Editing a minibinder against holo-[acyl-carrier-protein] synthase

The target was holo-[acyl-carrier-protein] synthase from Eubacteriales, an enzyme that attaches the phosphopantetheine arm to acyl carrier protein. The site lay mainly on its beta strands, where hydrophobic side chains sit among small polar ones. The binder had 63 residues and approached with a short strand, two helices and their connecting loops.

Target sequence: MLYTGIDLTEIDRIRRAARNPRFVTRVFSAEEQAYFAGQKDPFPSMAACFAAKEAFSKALGTGVRGFKLAEVSVVHDAFGAPRLRLSGAAAQRAEERGILELSLSLTHTDALAAAVVVAIGRPGLQEGV

Starting binder: GKFSEISMINFSDEFFKKIFENDEDIEQIKKLIKQLKELVKIIPSKELKELLNRLEKKLKESQ

In silico complex, binder last:
Amino acid sequence: MLYTGIDLTEIDRIRRAARNPRFVTRVFSAEEQAYFAGQKDPFPSMAACFAAKEAFSKALGTGVRGFKLAEVSVVHDAFGAPRLRLSGAAAQRAEERGILELSLSLTHTDALAAAVVVAIGRPGLQEGV
Amino acid sequence: GKFSEISMINFSDEFFKKIFENDEDIEQIKKLIKQLKELVKIIPSKELKELLNRLEKKLKESQ
Repeated sequence: MLYTGIDLTEIDRIRRAARNPRFVTRVFSAEEQAYFAGQKDPFPSMAACFAAKEAFSKALGTGVRGFKLAEVSVVHDAFGAPRLRLSGAAAQRAEERGILELSLSLTHTDALAAAVVVAIGRPGLQEGV
Repeated sequence: GKFSEISMINFSDEFFKKIFENDEDIEQIKKLIKQLKELVKIIPSKELKELLNRLEKKLKESQ
């Protein structure tokens, strides 16, 4: 079964929200925050990570009350490719959907960040004998 | 002015093959293509355009 979600986030919206340090600590995981700290201009990456969390929520159809945004963490593999790491309630929602694999794609311009989430889950209802 | 764009498209050949393995997912693939078409209008990255073209070609071959 295939799940898909896309989100667009304005970078300036994130720049303004990040003036409040509680926004950053509430929305982003410790791993994401460490990633931003290593960047000269972190706001495109912040907006992309925020878009990834929203795209994940749309893909699973969970709505905003199912998990904390920090539980959907953007991480990077040895080749620099972005991936989602799930914890807490976010991981539970994915397990309930039978999610086996996730793909995350990120892009941004000077003004917008976008995320595409595609998930492969277990096959639908099995027709028994 | 013109936008500077950075794209990280993580759509491996193996993952791409898996999304087409199950015929019951065809409607979700069509939904993804529709969403990507809208995204490319807003952020016209070469990598997104190539992904969209690859998905459309594979879908046409499956019909």

All structures and binding outcomes here were computational predictions, and none was measured. Each design carried two edits to the binder and was compared with the baseline, the best design up to that point.

1. Lys2 to Phe with Phe16 to Ile ranked higher than the starting binder. Neither new side chain held a steady target contact, so the cause was unclear. Elsewhere, binder Phe11 gained packing against target Leu104 and Ser105 and a backbone hydrogen bond to target Ser103, while binder Phe3 left target Thr109. Both edits entered the baseline.

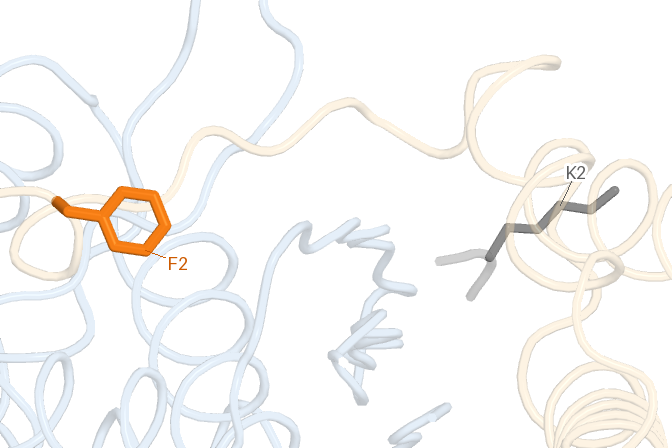
Lys2 to Phe, with the old side chain gray and the new one orange; target residues, blue in these close-ups, are too distant to appear here. Only one of the repeated predictions is pictured each time, with dashes for its possible hydrogen bonds; a bond that most other predictions lack is treated as absent in the text.

2. Ile9 to Tyr with Asp25 to Ile scored far below the baseline. On the binder's strand, Tyr9 reached target Ala81. In the second helix, Ile25 still lay against target Met1 and Leu2, but its hydrocarbon side chain could not keep the aspartate's hydrogen bond to the Leu2 backbone. That loss may have contributed, as may the tyrosine's bulk.

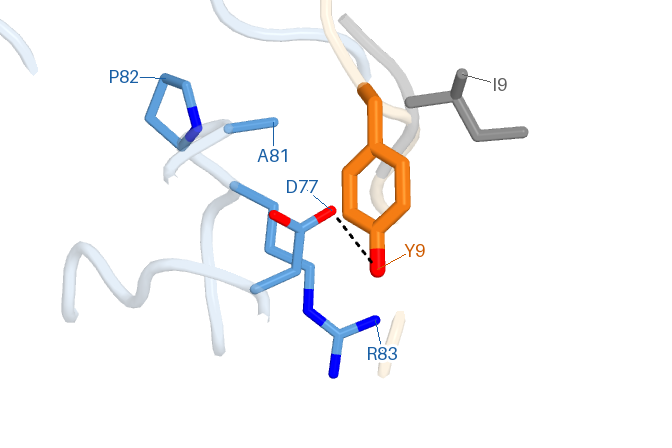
Ile9 to Tyr, with target Asp77, Ala81, Pro82 and Arg83.

3. Lys18 to Pro with Ile29 to Leu was far inferior by the score. Lys18, in the first helix, had formed a salt bridge with target Glu101. Proline removed the charge and also tends to disrupt helices. Leu29 only grazed target Leu2, where isoleucine had packed, and the binder shifted position.

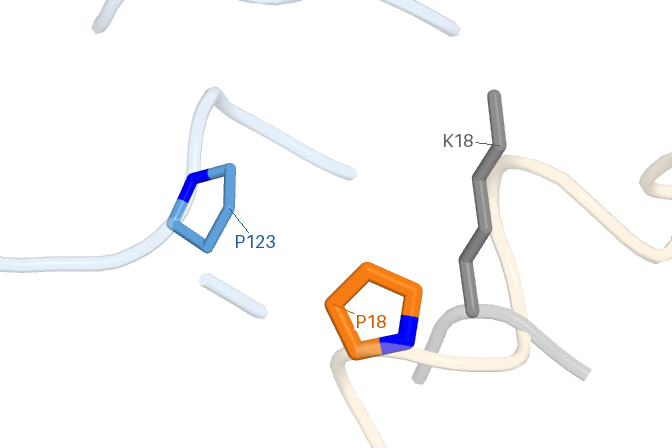
Lys18 to Pro, with target Pro123.

4. Phe11 to Tyr with Leu32 to Ile ranked much lower. In the loop after the strand, Tyr11 gained a hydrogen bond to the backbone of target Val116 but lost contact with target Leu104. Ile32, in the second helix, traded target Val118 for target Ile6. Either rearrangement could have spoiled a close fit, and the new hydrogen bond did not rescue the design.

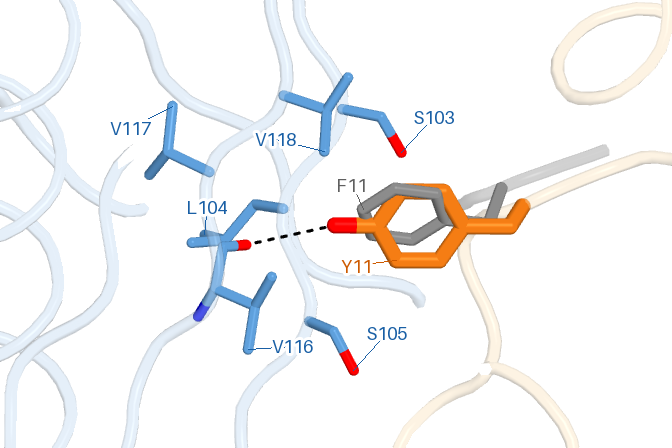
Phe11 to Tyr, with target Ser103 to Ser105 and Val116 to Val118.

5. Ile6 to Val with Asp25 to Met scored well below the baseline. Binder position 6 had no steady contact before or after. Met25 kept its packing on target Leu2 but lost the hydrogen bond to that residue's backbone and the contact with target Met1, and the binder moved. This second hydrophobic replacement strengthened the inference that Asp25 served as a polar anchor.

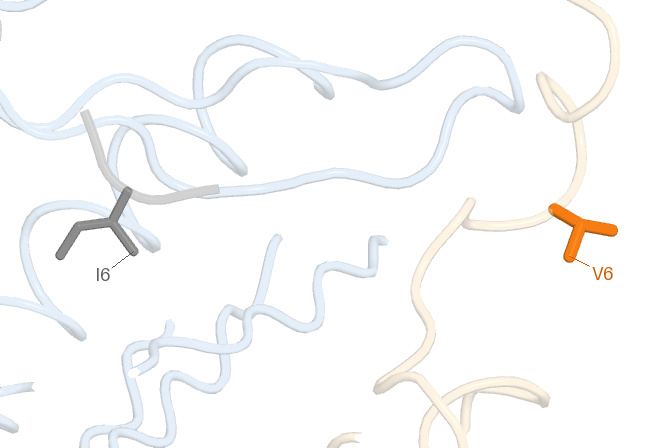
Ile6 to Val, with no target residue near enough to draw.

6. With Phe11 to Trp and Lys18 to Phe, the design ranked far lower. Trp11 retained only target Val118, losing target Ser103, Leu104 and Ser105, which suggested that the larger ring fitted poorly. Phe18 settled against target Ile120 but gave up the salt bridge to target Glu101. Neighboring binder Phe15 also lost target Glu101 and Leu102.

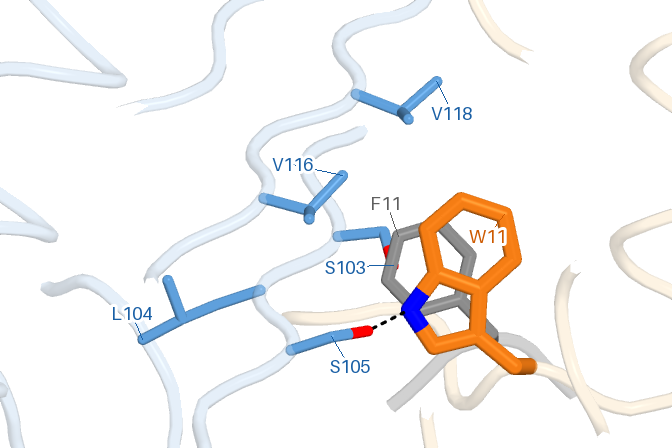
Phe11 to Trp, with target Ser103, Leu104, Ser105, Val116 and Val118.

7. Gln28 to Pro with Gln35 to Val was markedly inferior by the score. Both edits lay in the second helix. Val35 packed against target Ile6, while Pro28 stayed on target Leu2 but lost the hydrogen bond to target Thr4. The binder shifted, and its Asp25 lost the bond to the target Leu2 backbone. Distortion of the helix by proline was a plausible cause.

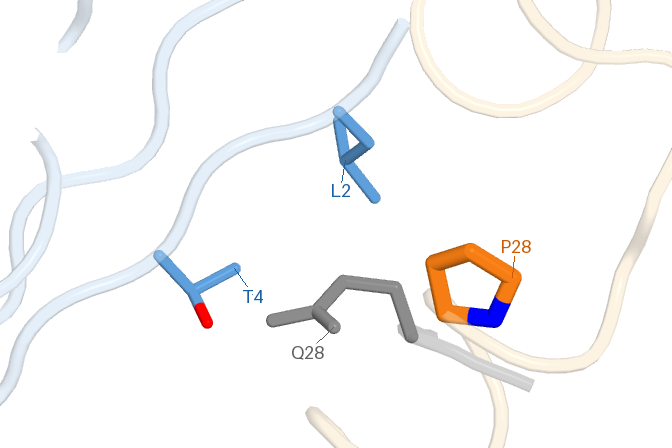
Gln28 to Pro, with target Leu2 and Thr4.

8. Asn22 to Asp with Leu36 to Ser ranked lower. Loop position 22 only skimmed the target in either form. Leu36, however, had covered target Ile6 and Val116 from the second helix, and the small, polar serine scarcely reached Ile6. Uncovering this hydrophobic patch was the likelier cost.

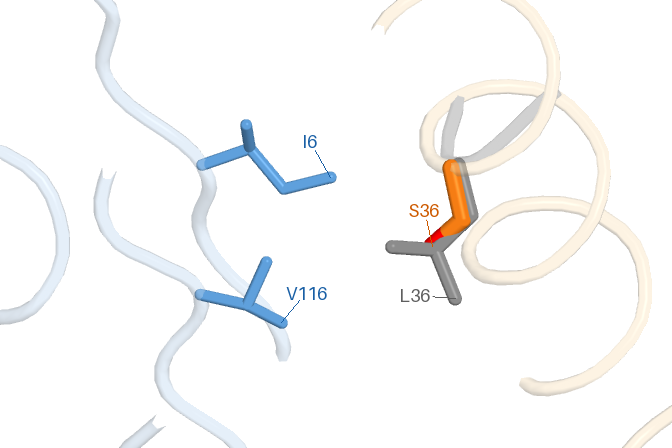
Leu36 to Ser, with target Ile6 and Val116.

9. Ser7 to Val with Lys18 to Ala scored below the baseline. Val7 added packing against target Thr107, whereas Ala18 lost the salt bridge to target Glu101. Because alanine suits a helix and adds no bulk, this result pointed more directly to the value of the lysine's length and charge, although the valine could also have contributed.

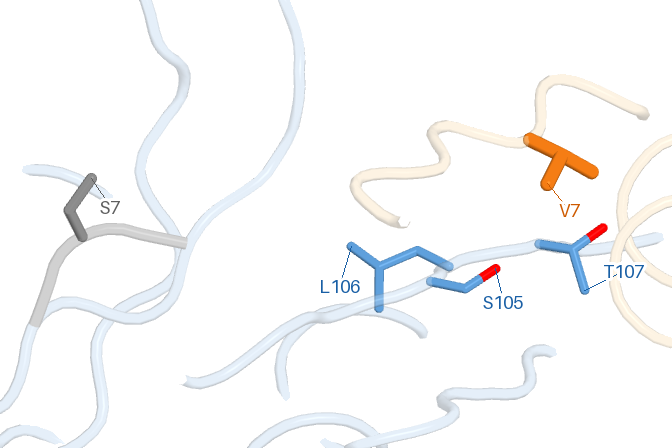
Ser7 to Val, with target Ser105, Leu106 and Thr107.

10. Ile19 to Phe with Ile43 to Lys ranked far lower, and the complex could not be modelled with confidence. Ile19, in the first helix, had rested on target Leu2 and Val118. Ile43, just past the second helix, had nestled among target Leu8, Thr107, Thr109 and Leu112. Extra bulk at the first spot or a buried charge at the second might have been responsible.

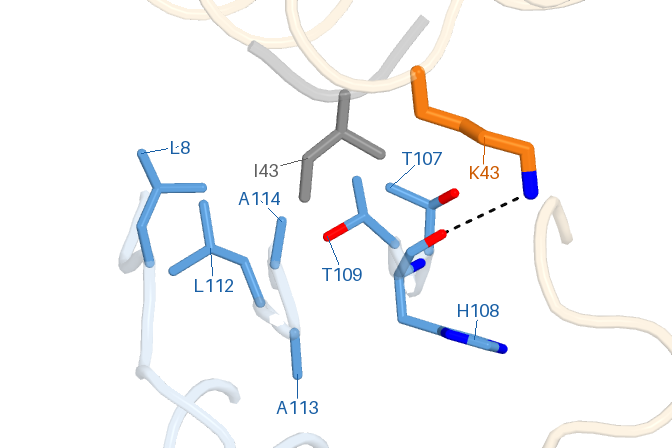
Ile43 to Lys, with target Leu8, Thr107 to Thr109 and Leu112 to Ala114.

11. Phe11 to Ser with Ile43 to Val was inferior by the score. Ser11 only brushed target Ser103 and Ser105 and no longer reached target Val118. Val43 kept target Thr109 and gained Ala114, but lost Leu8, Thr107 and Leu112. Both side chains had shrunk, probably leaving less hydrophobic surface buried.

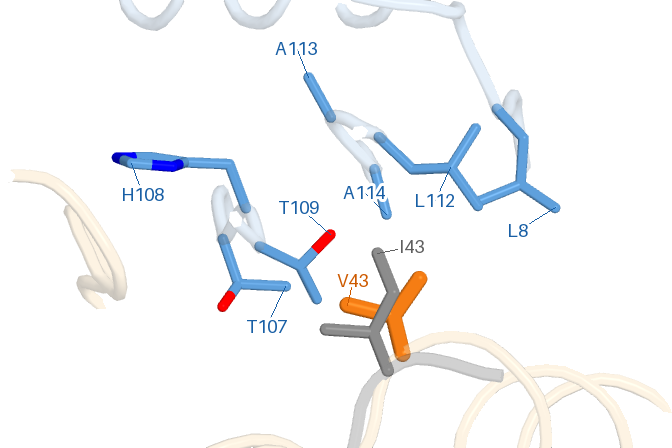
Ile43 to Val, with target Leu8, Thr107 to Thr109 and Leu112 to Ala114.

12. Phe11 to Met with Leu39 to Arg scored about level with the baseline, which was kept. Met11 preserved packing against target Ser103 and Val118, so a flexible hydrophobic chain seemed able to stand in for the ring. Arg39, in the second helix, lay against target Ile6 and Leu8 in place of Leu8 and Ala114, perhaps using its hydrocarbon stem. The binder shifted as well, complicating both readings.

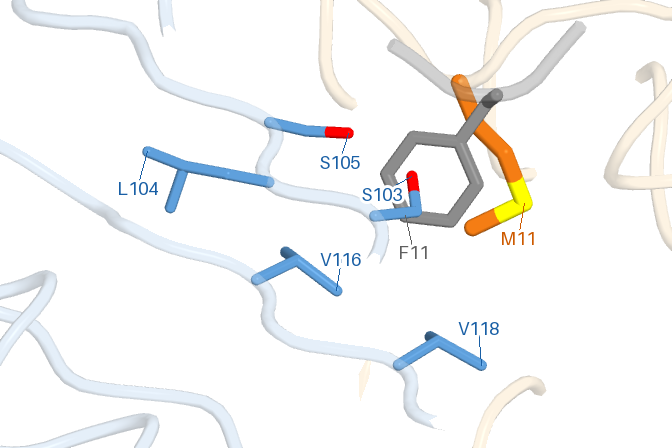
Phe11 to Met, with target Ser103, Leu104, Ser105, Val116 and Val118.

13. Ile9 to Ser with Asp23 to Glu scored above the baseline. Ile9 had hardly met target Leu104, whereas Ser9 packed against target Ser105. A small residue may have suited this stretch of strand, consistent with the earlier tyrosine result. Position 23 made no steady contact in either form, though glutamate generally favors helices more than aspartate does. Binder Phe11 lost its backbone bond to target Ser103, so that bond appeared dispensable. Both edits were carried into the new baseline.

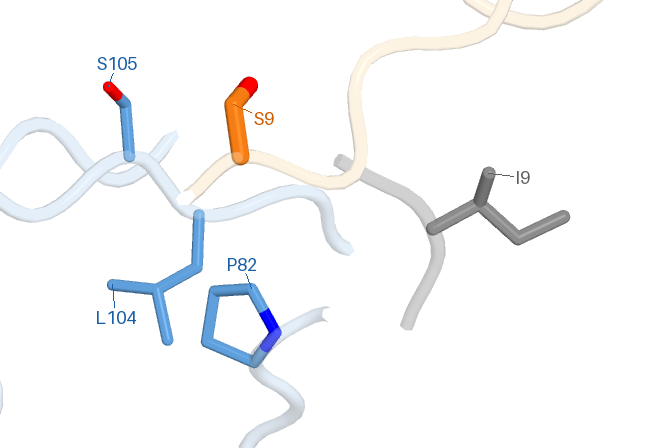
Ile9 to Ser, with target Pro82, Leu104 and Ser105.

14. Glu5 to Lys with Ile6 to Gly ranked about the same as this baseline and was not adopted. Binder position 5 only grazed target His108 with either charge. Gly6 formed a backbone-to-backbone hydrogen bond with that histidine, where isoleucine had made only glancing contact. The isoleucine side chain apparently contributed little.

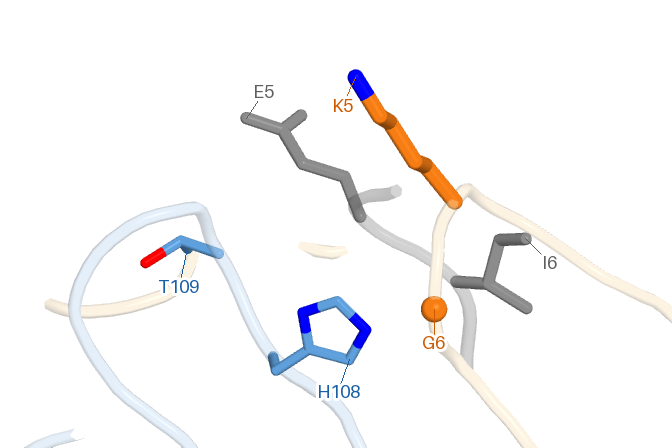
Ile6 to Gly and Glu5 to Lys, with target His108 and Thr109.

15. Ile6 to Gly with Ser7 to Ala was neither superior nor inferior by the score, and the baseline stood. The backbone of Gly6 bonded to target Thr107 and His108, while Ala7 replaced the serine's hydrogen bond to Thr107 with packing. The gains and losses may have balanced, or all may have been minor.

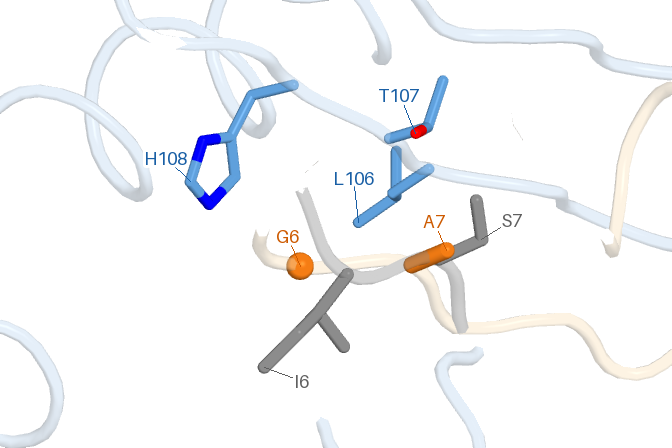
Ile6 to Gly and Ser7 to Ala, with target Leu106, Thr107 and His108.

16. Glu5 to Lys with Asn10 to Ser left the ranking essentially unchanged. Lys5 had no steady contact. Just past the strand, Ser10 kept the asparagine's hydrogen bonds to target Pro82, Ser103 and Leu104 and packed against target Arg83. Either small polar residue seemed able to support this network. Neither edit was retained.

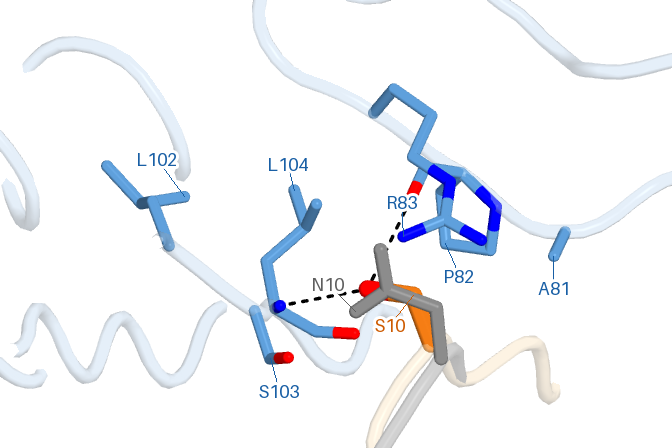
Asn10 to Ser, with target Ala81 to Arg83 and Leu102 to Leu104.

17. Met8 to Ser with Asn10 to Ser also scored on a par with the baseline and was set aside. Ser8 lost target His76 but kept its contact with target Pro82 and its backbone pairing with target Leu106. Ser10 again maintained its hydrogen bonds. At position 8, the backbone seemed to matter more than the long side chain.

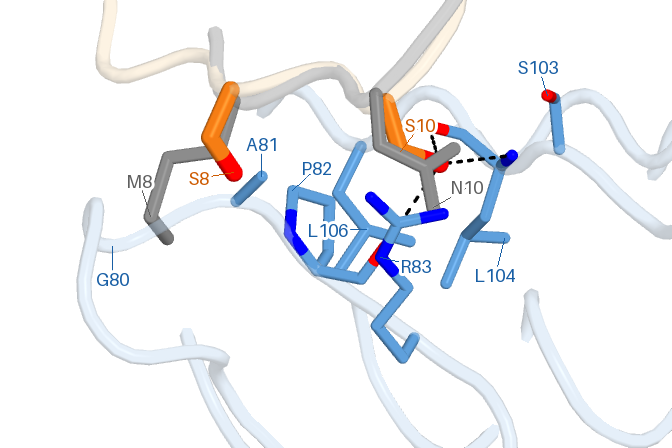
Asn10 to Ser and Met8 to Ser, with target Gly80 to Arg83, Ser103, Leu104 and Leu106.

18. For Phe3 to Val with Asn10 to Ser, the ranking hardly moved, so the baseline remained. Position 3, in the binder's opening loop, had no steady contact with either side chain. Ser10 preserved the hydrogen bonds once more and rested against target Pro82 and Arg83.

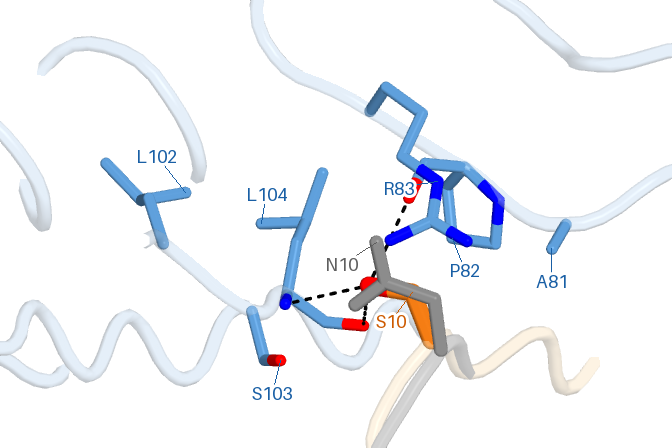
Asn10 to Ser, with target Ala81 to Arg83 and Leu102 to Leu104.

19. Phe2 to Ser with Gln28 to Ile ranked alongside the baseline and did not replace it. Phe2 had only brushed target Asp41, and its ring appeared unnecessary. Ile28 kept packing against target Leu2 but lost the hydrogen bond to target Thr4. That bond therefore seemed optional, which fitted the idea that proline at this position had acted by disturbing the helix.

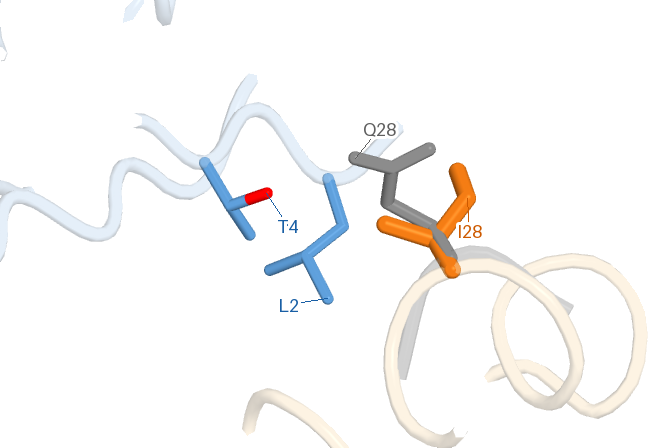
Gln28 to Ile, with target Leu2 and Thr4.

The best overall was design 13, which ranked far higher than the starting binder and had a confidently predicted interface. It carried Lys2 to Phe, Ile9 to Ser, Phe16 to Ile and Asp23 to Glu. These edits arrived in pairs, so none could be credited alone.

Final binder: GFFSEISMSNFSDEFIKKIFENEEDIEQIKKLIKQLKELVKIIPSKELKELLNRLEKKLKESQ

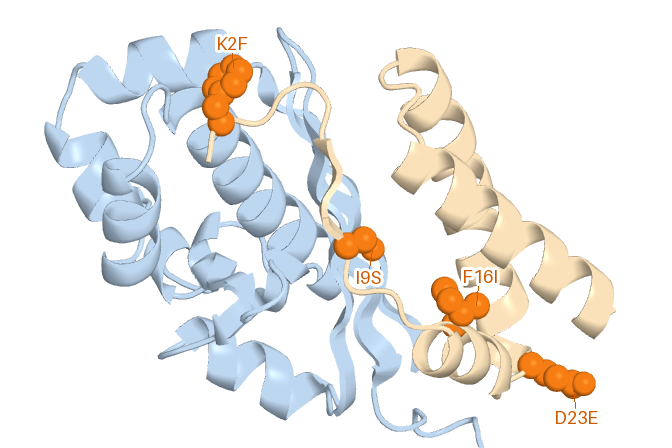
The final complex, with the target pale blue, the binder pale orange and the side chains that differ from the start as orange spheres.

The predictions favored a binder strand running along target Leu104 to Thr107, with backbone pairing at binder positions 8 and 10, a small residue at 9, and asparagine or serine at 10. They also favored hydrophobic cover for the target's sheet. Binder position 11 did best with phenylalanine or methionine against target Val118. Binder Phe15 and Ile19 covered target Val118 and Ile120, Leu32 lay on target Thr4 and Val118, Leu36 on target Ile6 and Val116, and Ile43 on target Leu8, although Phe15 itself was never varied.

Two polar anchors appeared worth keeping: binder Lys18 against target Glu101, and binder Asp25 against the backbone of target Leu2. Every design that replaced either ranked lower, though always alongside another edit. The predictions likewise argued against proline in the helices, tyrosine, tryptophan or serine at position 11, serine at 36, and lysine or valine at 43. The binder's first few residues were more forgiving, making them reasonable places to vary while preserving the strand pairing, hydrophobic cover and polar anchors.